Engineer: The target is a helix-turn-helix transcriptional regulator from Bacillaceae: MVKSLGFRIQQLRKEKGFTQSFVAKKIGYKYSSIISEIESDKKKISAEKLYLLSEIFDVDINEFYKDEKSQNENILI

The starting nanobody, numbered sequentially along its chain, is: DVQLQESGGGLVQAGGSLRLSCAASGSVETIINRGWWRQAPGKEREFVARIGVDDRTKLADSVKGRFTISIDSAENTLALQMNRLKPEDTAVYYCFALMVGKYWGQGTQVTVSS

Backbone model:
């Protein structure tokens, strides 16, 4: 099953132990509901804010795009 | 936005120590990571050390075991403890903060004489 970008963001956030509110504040959002919407794929996230997430989570940005299809073919955006 | 002010640079003999400080003011609660970069004459700016949101640190291989990065949260001050200094550590050291935006200090000169 292909995992969405929102799913990967939530997976990494939970793995690192961060709340949605904490992450929202760090990437310039006032309300944690925006993070919830991004994680459920109801809202898209800009490349700039995705970069900030990679720094918050201390991971390579490619970790957001790992799924069964992309692991062998490089990440396409 | 934030303002960054470095201090603590100077002249030191090889084998000596220095402690750099970087005071941050403004919207400091939104900072994602902070760190130090340095630039020697005729070279590109290079990474030295950073500290992240959960106090995880990363240091350049050239300074591991000699430099330590920390934050004094009470004074909102980033520190770089530099021990066993070498002439090749001579550079202007810049404080850096990542947030929604990138912010740099003015730089502080560190000179290590042999």
């Amino acid at each position: 099953m292909v995992k969405s970008l929102g799913f990967r963001i939530q997976q990494l956030r939970k793995e690192k132990g961060f709340t949605q509110s904490f992450v929202a504040k760090k990437i310039g959002y006032k309300y944690s509901s925006i993070i919830s919407e991004i994680e459920s794929d109801k809202k898209k996230i800009s490349a700039e804010k995705l970069y900030l997430l990679s720094e918050i989570f201390d991971v390579d940005i490619n970790e957001f795009y790992k799924d069964e299809k992309s692991q062998n073919e490089n990440i396409l955006i | 936005d934030v303002q960054l002010q470095e201090s603590g640079g100077g002249l030191v003999q090889a084998g000596g120590s220095l402690r750099l400080s970087c005071a941050a003011s403004g919207s400091v609660e939104t900072i994602i990571n902070r760190g130090w970069w340095r630039q020697a004459p005729g070279k590109e700016r290079e990474f030295v050390a950073r500290i992240g949101v959960d106090d995880r640190t990363k240091l350049a291989d050239s300074v591991k075991g000699r430099f330590t990065i920390s934050i004094d949260s009470a004074e909102n001050t980033l520190a770089l403890q530099m021990n066993r200094l070498k002439p090749e550590d001579t550079a202007v050291y810049y404080c850096f903060a990542l947030m929604v935006g990138k912010y740099w200090g003015q730089g502080t000169q560190v000179t290590v004489s042999s």

Analyst: All structures and binding outcomes here are computed, not measured.

Engineer: Could you check whether T30W+I32W, in CDR1, gives the target a stronger partner than the starting design?

Analyst: No, a far weaker one is predicted. Binder T30 only grazes target K25 and K26, while I32 nestles against target K26, L52, E55 and I56. The mutant has no reliable pose. Tryptophan may be too bulky for the I32 site, but neither replacement is tested alone.

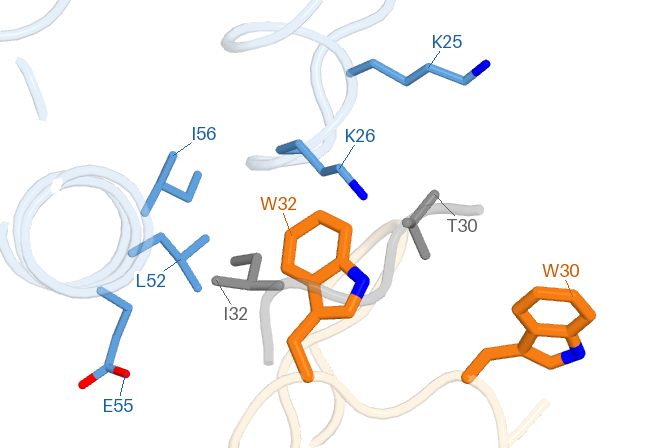
T30W and I32W near target K25, K26, L52, E55 and I56, with old side chains gray, new ones orange and target residues blue. The close-ups each come from a single predicted structure, whose polar contacts are dashed; some don't hold up in repeat predictions, and the text doesn't count them.

Engineer: How would you classify D54W+L98W: affinity-enhancing, affinity-reducing or neutral?

Analyst: Strongly affinity-reducing, by prediction. Binder D54 in CDR2 just brushes target F18, and L98 in CDR3 rests on the helix bearing target Y51, L52 and E55. Again no trustworthy pose emerges, so crowding at 98 is only a possibility.

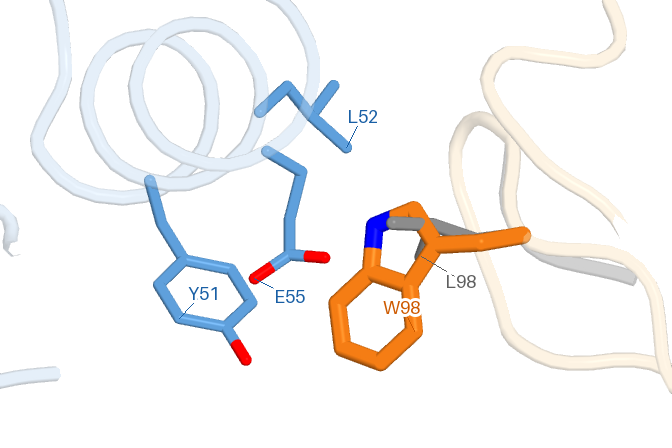
L98W beside target Y51, L52 and E55.

Engineer: Is the interaction likely to be reinforced by V53I in CDR2?

Analyst: No, it is likely left about as is. Binder V53 lies against target F18 and F22, and isoleucine also reaches target I56. This hydrophobic patch seems to accept the extra carbon without rewarding it. The starting design remains the parent.

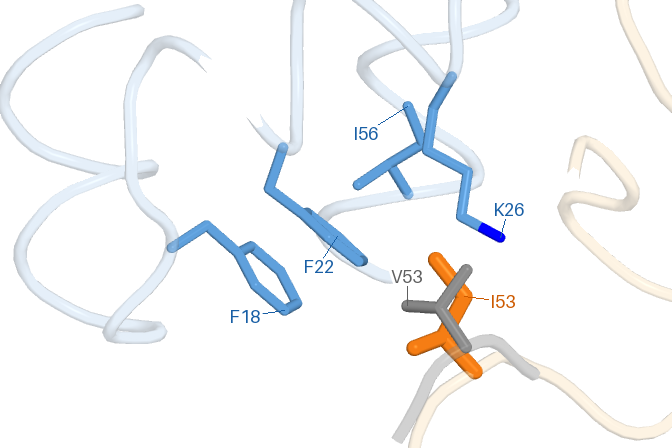
V53I among target F18, F22, K26 and I56.

Engineer: Does T30L enhance binding?

Analyst: Yes, in the prediction it does. Where threonine only skims the target, leucine settles against target K25. Lysine has a long hydrocarbon stem beneath its charge, which plausibly suits a nonpolar neighbor. This mutant becomes the parent.

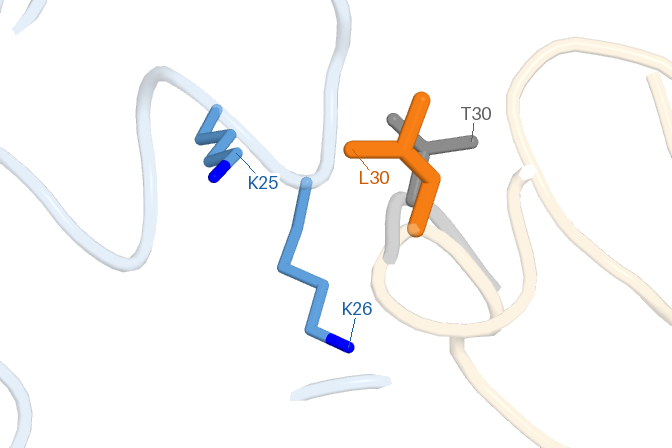
T30L beside target K25 and K26.

Engineer: Can I order D54L+R56K+K58R, around CDR2, without worrying about losing binding?

Analyst: Yes, binding is predicted to improve. Binder L54 covers target F18, where aspartate has no steady contact. Binder R56 sits near the similarly charged target K16, while K56 avoids it and only brushes target D58. Binder R58 forms a salt bridge to target D58 that K58 lacks. Any of these could help, and all three enter the parent.

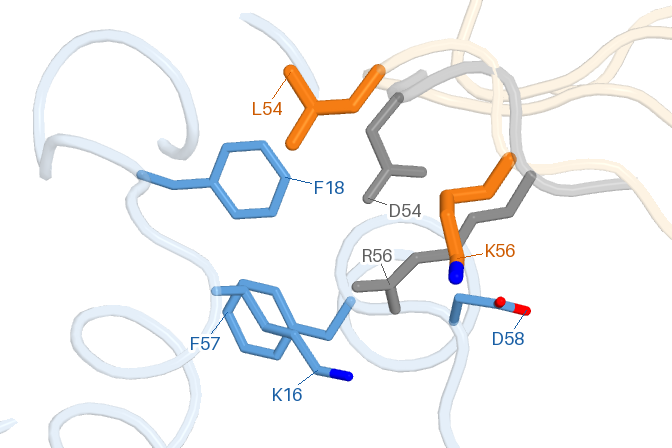
R56K and D54L near target K16, F18, F57 and D58.

Engineer: Would I31T+L54Y+L98I give the target a stronger partner than the parent?

Analyst: No, a much weaker one is expected. Binder position 31 keeps its backbone hydrogen bond to target K26, Y54 still meets target F18, and V53 gains target I56. But I98 nearly loses touch with target Y51, L52 and E55. Branching nearer the backbone may spoil leucine's fit, though the other replacements could contribute.

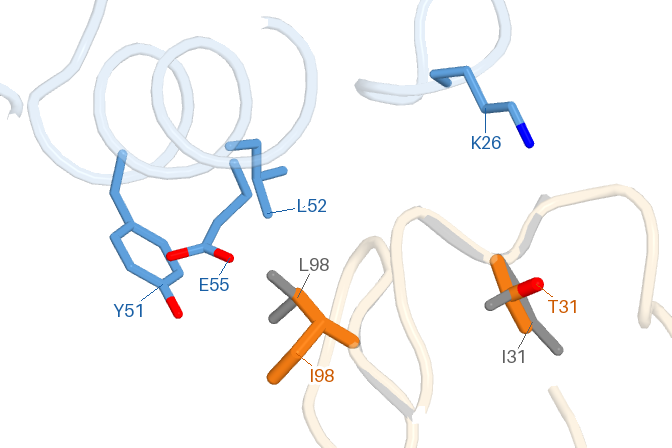
L98I and I31T with target K26, Y51, L52 and E55.

Engineer: Where does V53L+L54P fall: enhancing, reducing or neutral?

Analyst: It is computed to reduce affinity. Binder L53 keeps target F18 and F22 and adds K26, but P54 gives up the contact with target F18. That loss, or proline's constraint on the loop, may be responsible.

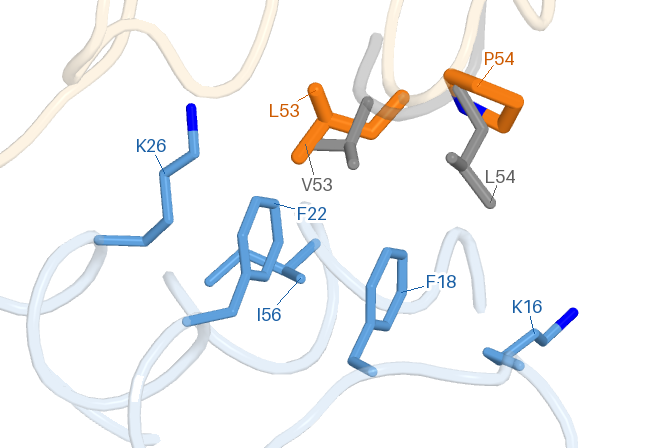
V53L and L54P near target K16, F18, F22, K26 and I56.

Engineer: Is L30R+N33V+R50N likely to reinforce the interaction?

Analyst: No, it is likely badly undermined. Binder R30 only skirts target K25, K26 and G28, bringing positive charge near two lysines. V33 touches target E55 but lacks asparagine's hydrogen bond. N50 loses arginine's salt bridges to target E55 and D58. New bridges, from binder K56 to target D58 and binder R58 to target E55, apparently cannot compensate.

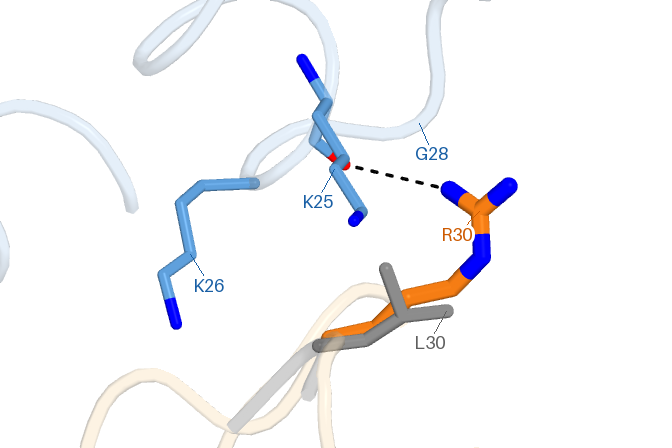
L30R beside target K25, K26 and G28.

Engineer: Does I31W+I32F+R58E enhance binding?

Analyst: No, predicted binding falls steeply. In the parent, I31 bonds through its backbone to target K26, I32 fits against the target's helices, and binder R58 pairs with target D58. The mutant has no dependable pose. The rings may crowd the interface, and glutamate could repel target D58.

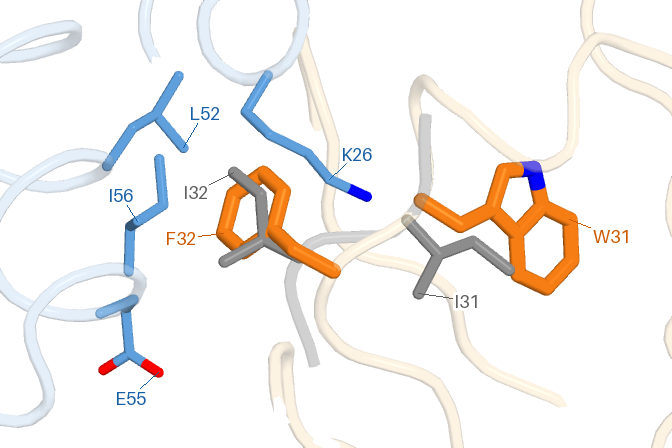
I32F and I31W near target K26, L52, E55 and I56.

Engineer: Can I order V53L+L54I without risking a loss of binding?

Analyst: Yes, binding is expected to hold about steady. Binder L53 adds target K26 and I56, while I54 keeps target F18 and also meets target D58. Since V53L appears here too, proline looks the likelier problem in V53L+L54P. With no clear gain, the parent stays.

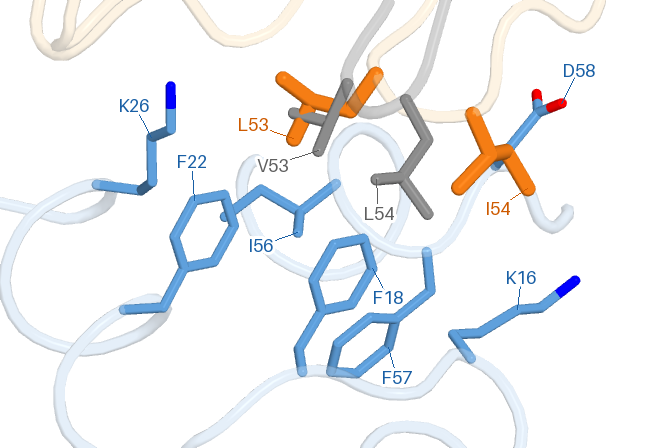
V53L and L54I among target K16, F18, F22, K26, I56, F57 and D58.

Engineer: Could you check whether N33T+V53I+K56R makes a stronger partner?

Analyst: It makes a roughly equivalent one in the model. Binder T33 preserves the hydrogen bond to target E55, and I53 adds target K26 and I56. Binder R56 forms a salt bridge with target D58 but again approaches target K16, so attraction and repulsion may cancel. None is carried forward.

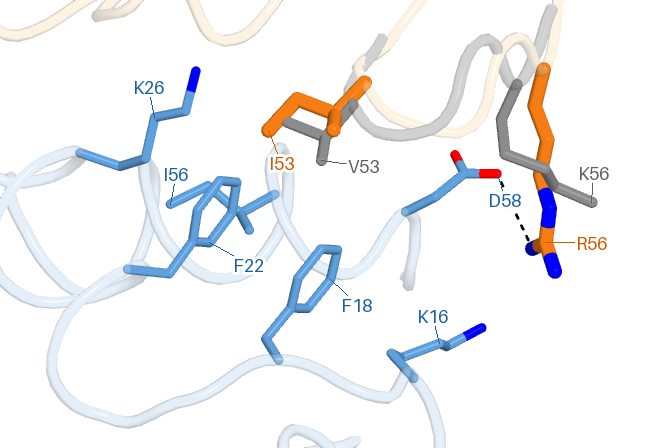
V53I and K56R near target K16, F18, F22, K26, I56 and D58.

Engineer: How would you classify E29D+R34I+T57A?

Analyst: Affinity-enhancing, as predicted. In CDR1, binder D29 keeps the backbone hydrogen bond to target K26 and gains a salt bridge to target K25, perhaps because the shorter acid is better placed. Binder V53 also gains target I56. Binder positions 34 and 57 have no steady contact before or after, but could act indirectly. All three join the parent.

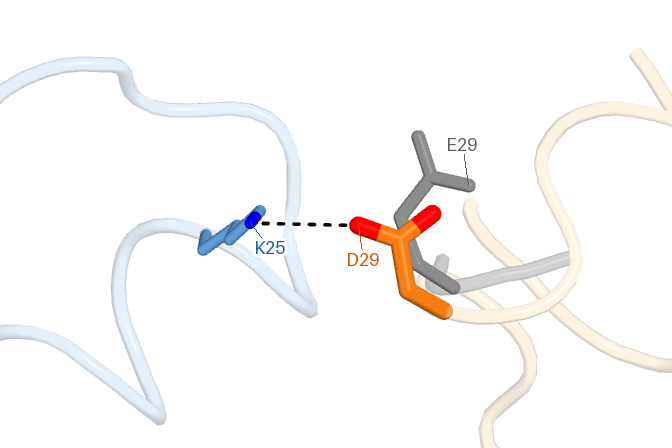
E29D beside target K25.

Engineer: Is the interaction likely to be reinforced by L54F?

Analyst: No, it is likely undermined. Both leucine and phenylalanine lie against target F18, so the contacts don't explain the drop. A flat, rigid ring may simply fit less well.

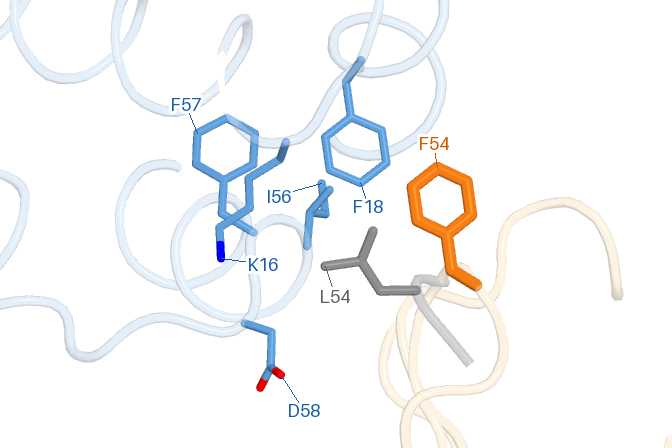
L54F near target K16, F18, I56, F57 and D58.

Engineer: Does I31A+R50N+R58N enhance binding?

Analyst: No, it greatly reduces modelled binding. Binder A31 retains the backbone bond to target K26, but the neutral asparagines forfeit the salt bridges from binder R50 to target E55 and binder R58 to target D58. Binder D29 and L30 also lose hold of target K25, so the damage extends across the interface.

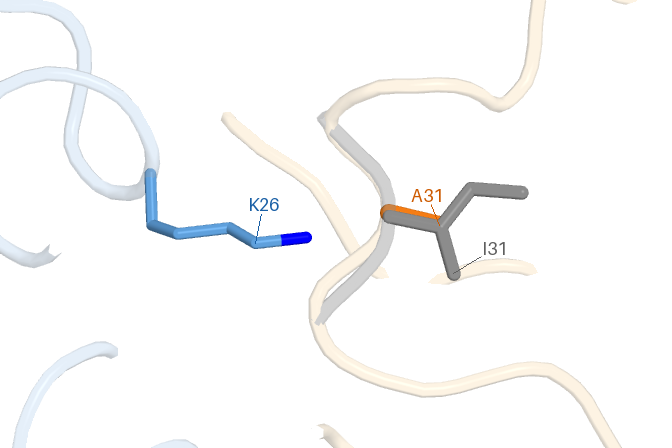
I31A beside target K26.

Engineer: Can I order I32E+L98A without worrying about binding?

Analyst: No, binding likely drops sharply. Binder I32 and L98 both lean on target L52 and E55, and the mutant has no credible pose. Glutamate would put an acid beside target E55 and a hydrophobic patch, while alanine would probably leave a gap.

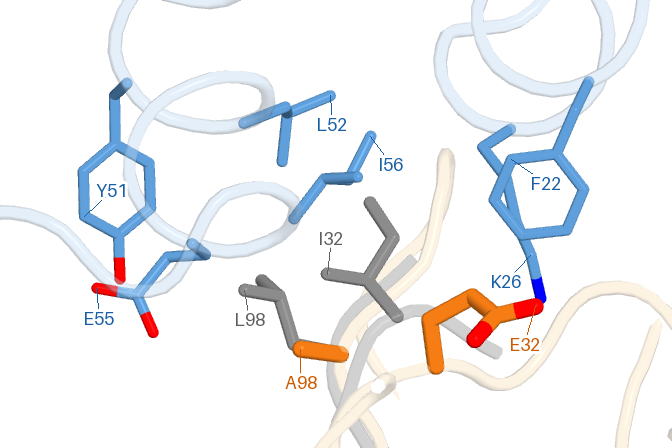
I32E and L98A, laid onto the parent's pose, near target F22, K26, Y51, L52, E55 and I56.

Engineer: Would R50Y+L98H give the target a stronger partner?

Analyst: No, a far weaker one is predicted. Binder Y50 loses the salt bridge to target E55 and only grazes target D58. H98 keeps target Y51, L52 and E55 and even adds a hydrogen bond to E55. That apparently cannot offset the lost charge, or histidine may be too polar here.

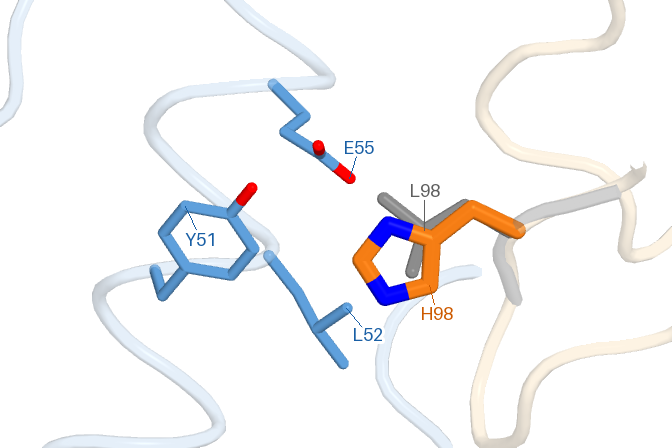
L98H beside target Y51, L52 and E55.

Engineer: Is N33T+D55G enhancing, reducing or neutral?

Analyst: Affinity-enhancing, according to the prediction. Binder T33 rests against target E55 without asparagine's hydrogen bond, and binder position 55 has no steady contact either way. The contacts don't explain the gain. Glycine might relax the CDR2 turn or remove an unhelpful charge, but it is not tested alone. Both replacements are kept.

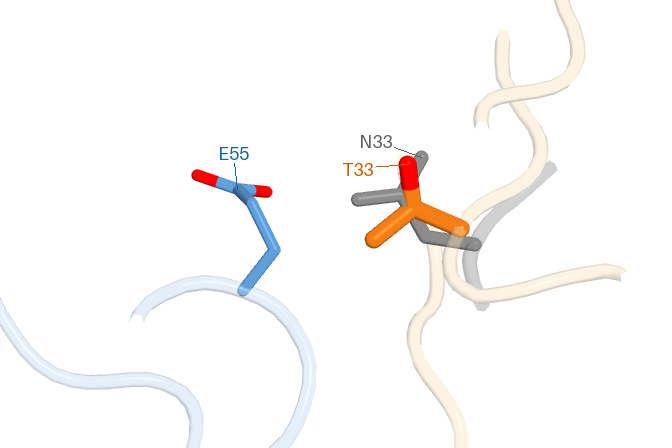
N33T beside target E55.

Engineer: Which design comes out best overall?

Analyst: That mutant, which has a confidently modelled interface and is predicted to bind far better than the start. It carries E29D+T30L+N33T+R34I+D54L+D55G+R56K+T57A+K58R: DVQLQESGGGLVQAGGSLRLSCAASGSVDLIITIGWWRQAPGKEREFVARIGVLGKARLADSVKGRFTISIDSAENTLALQMNRLKPEDTAVYYCFALMVGKYWGQGTQVTVSS

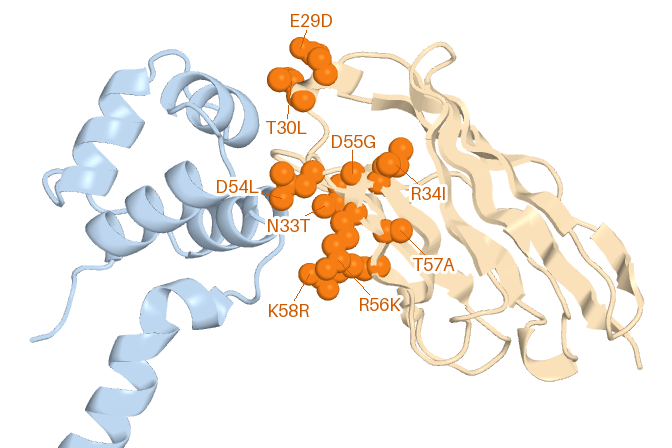
The whole final complex, with the target pale blue, the binder pale orange and side chains that differ from the start as orange spheres.

Engineer: So what does this target want from a binder?

Analyst: The predictions favor aliphatic side chains at the center, with complementary charges around them. Binder I32 and L98 cover the helix bearing target L52 and E55, and V100 meets target I27. Every mutant altering 32 or 98 fares far worse, though always with other replacements present.

For target F18 and F22, valine suffices at binder 53, with isoleucine or leucine tolerated. Binder 54 favors leucine, or perhaps isoleucine, against target F18.

At target K25, the predictions favor leucine at binder 30 and probably aspartate at 29, while the backbone at 29 and 31 holds target K26. On the acidic side, they favor arginines at binder 50 and 58, facing target E55 and D58. Threonine serves at binder 33, where a hydrogen bond appears optional.

They argue against aromatic rings or proline at binder 54 and, less separably, against large rings at 32 or 98, an acid at 32, a smaller side chain at 98, positive charge at 30, and losing either arginine. Extra contacts alone do not reliably improve predicted binding.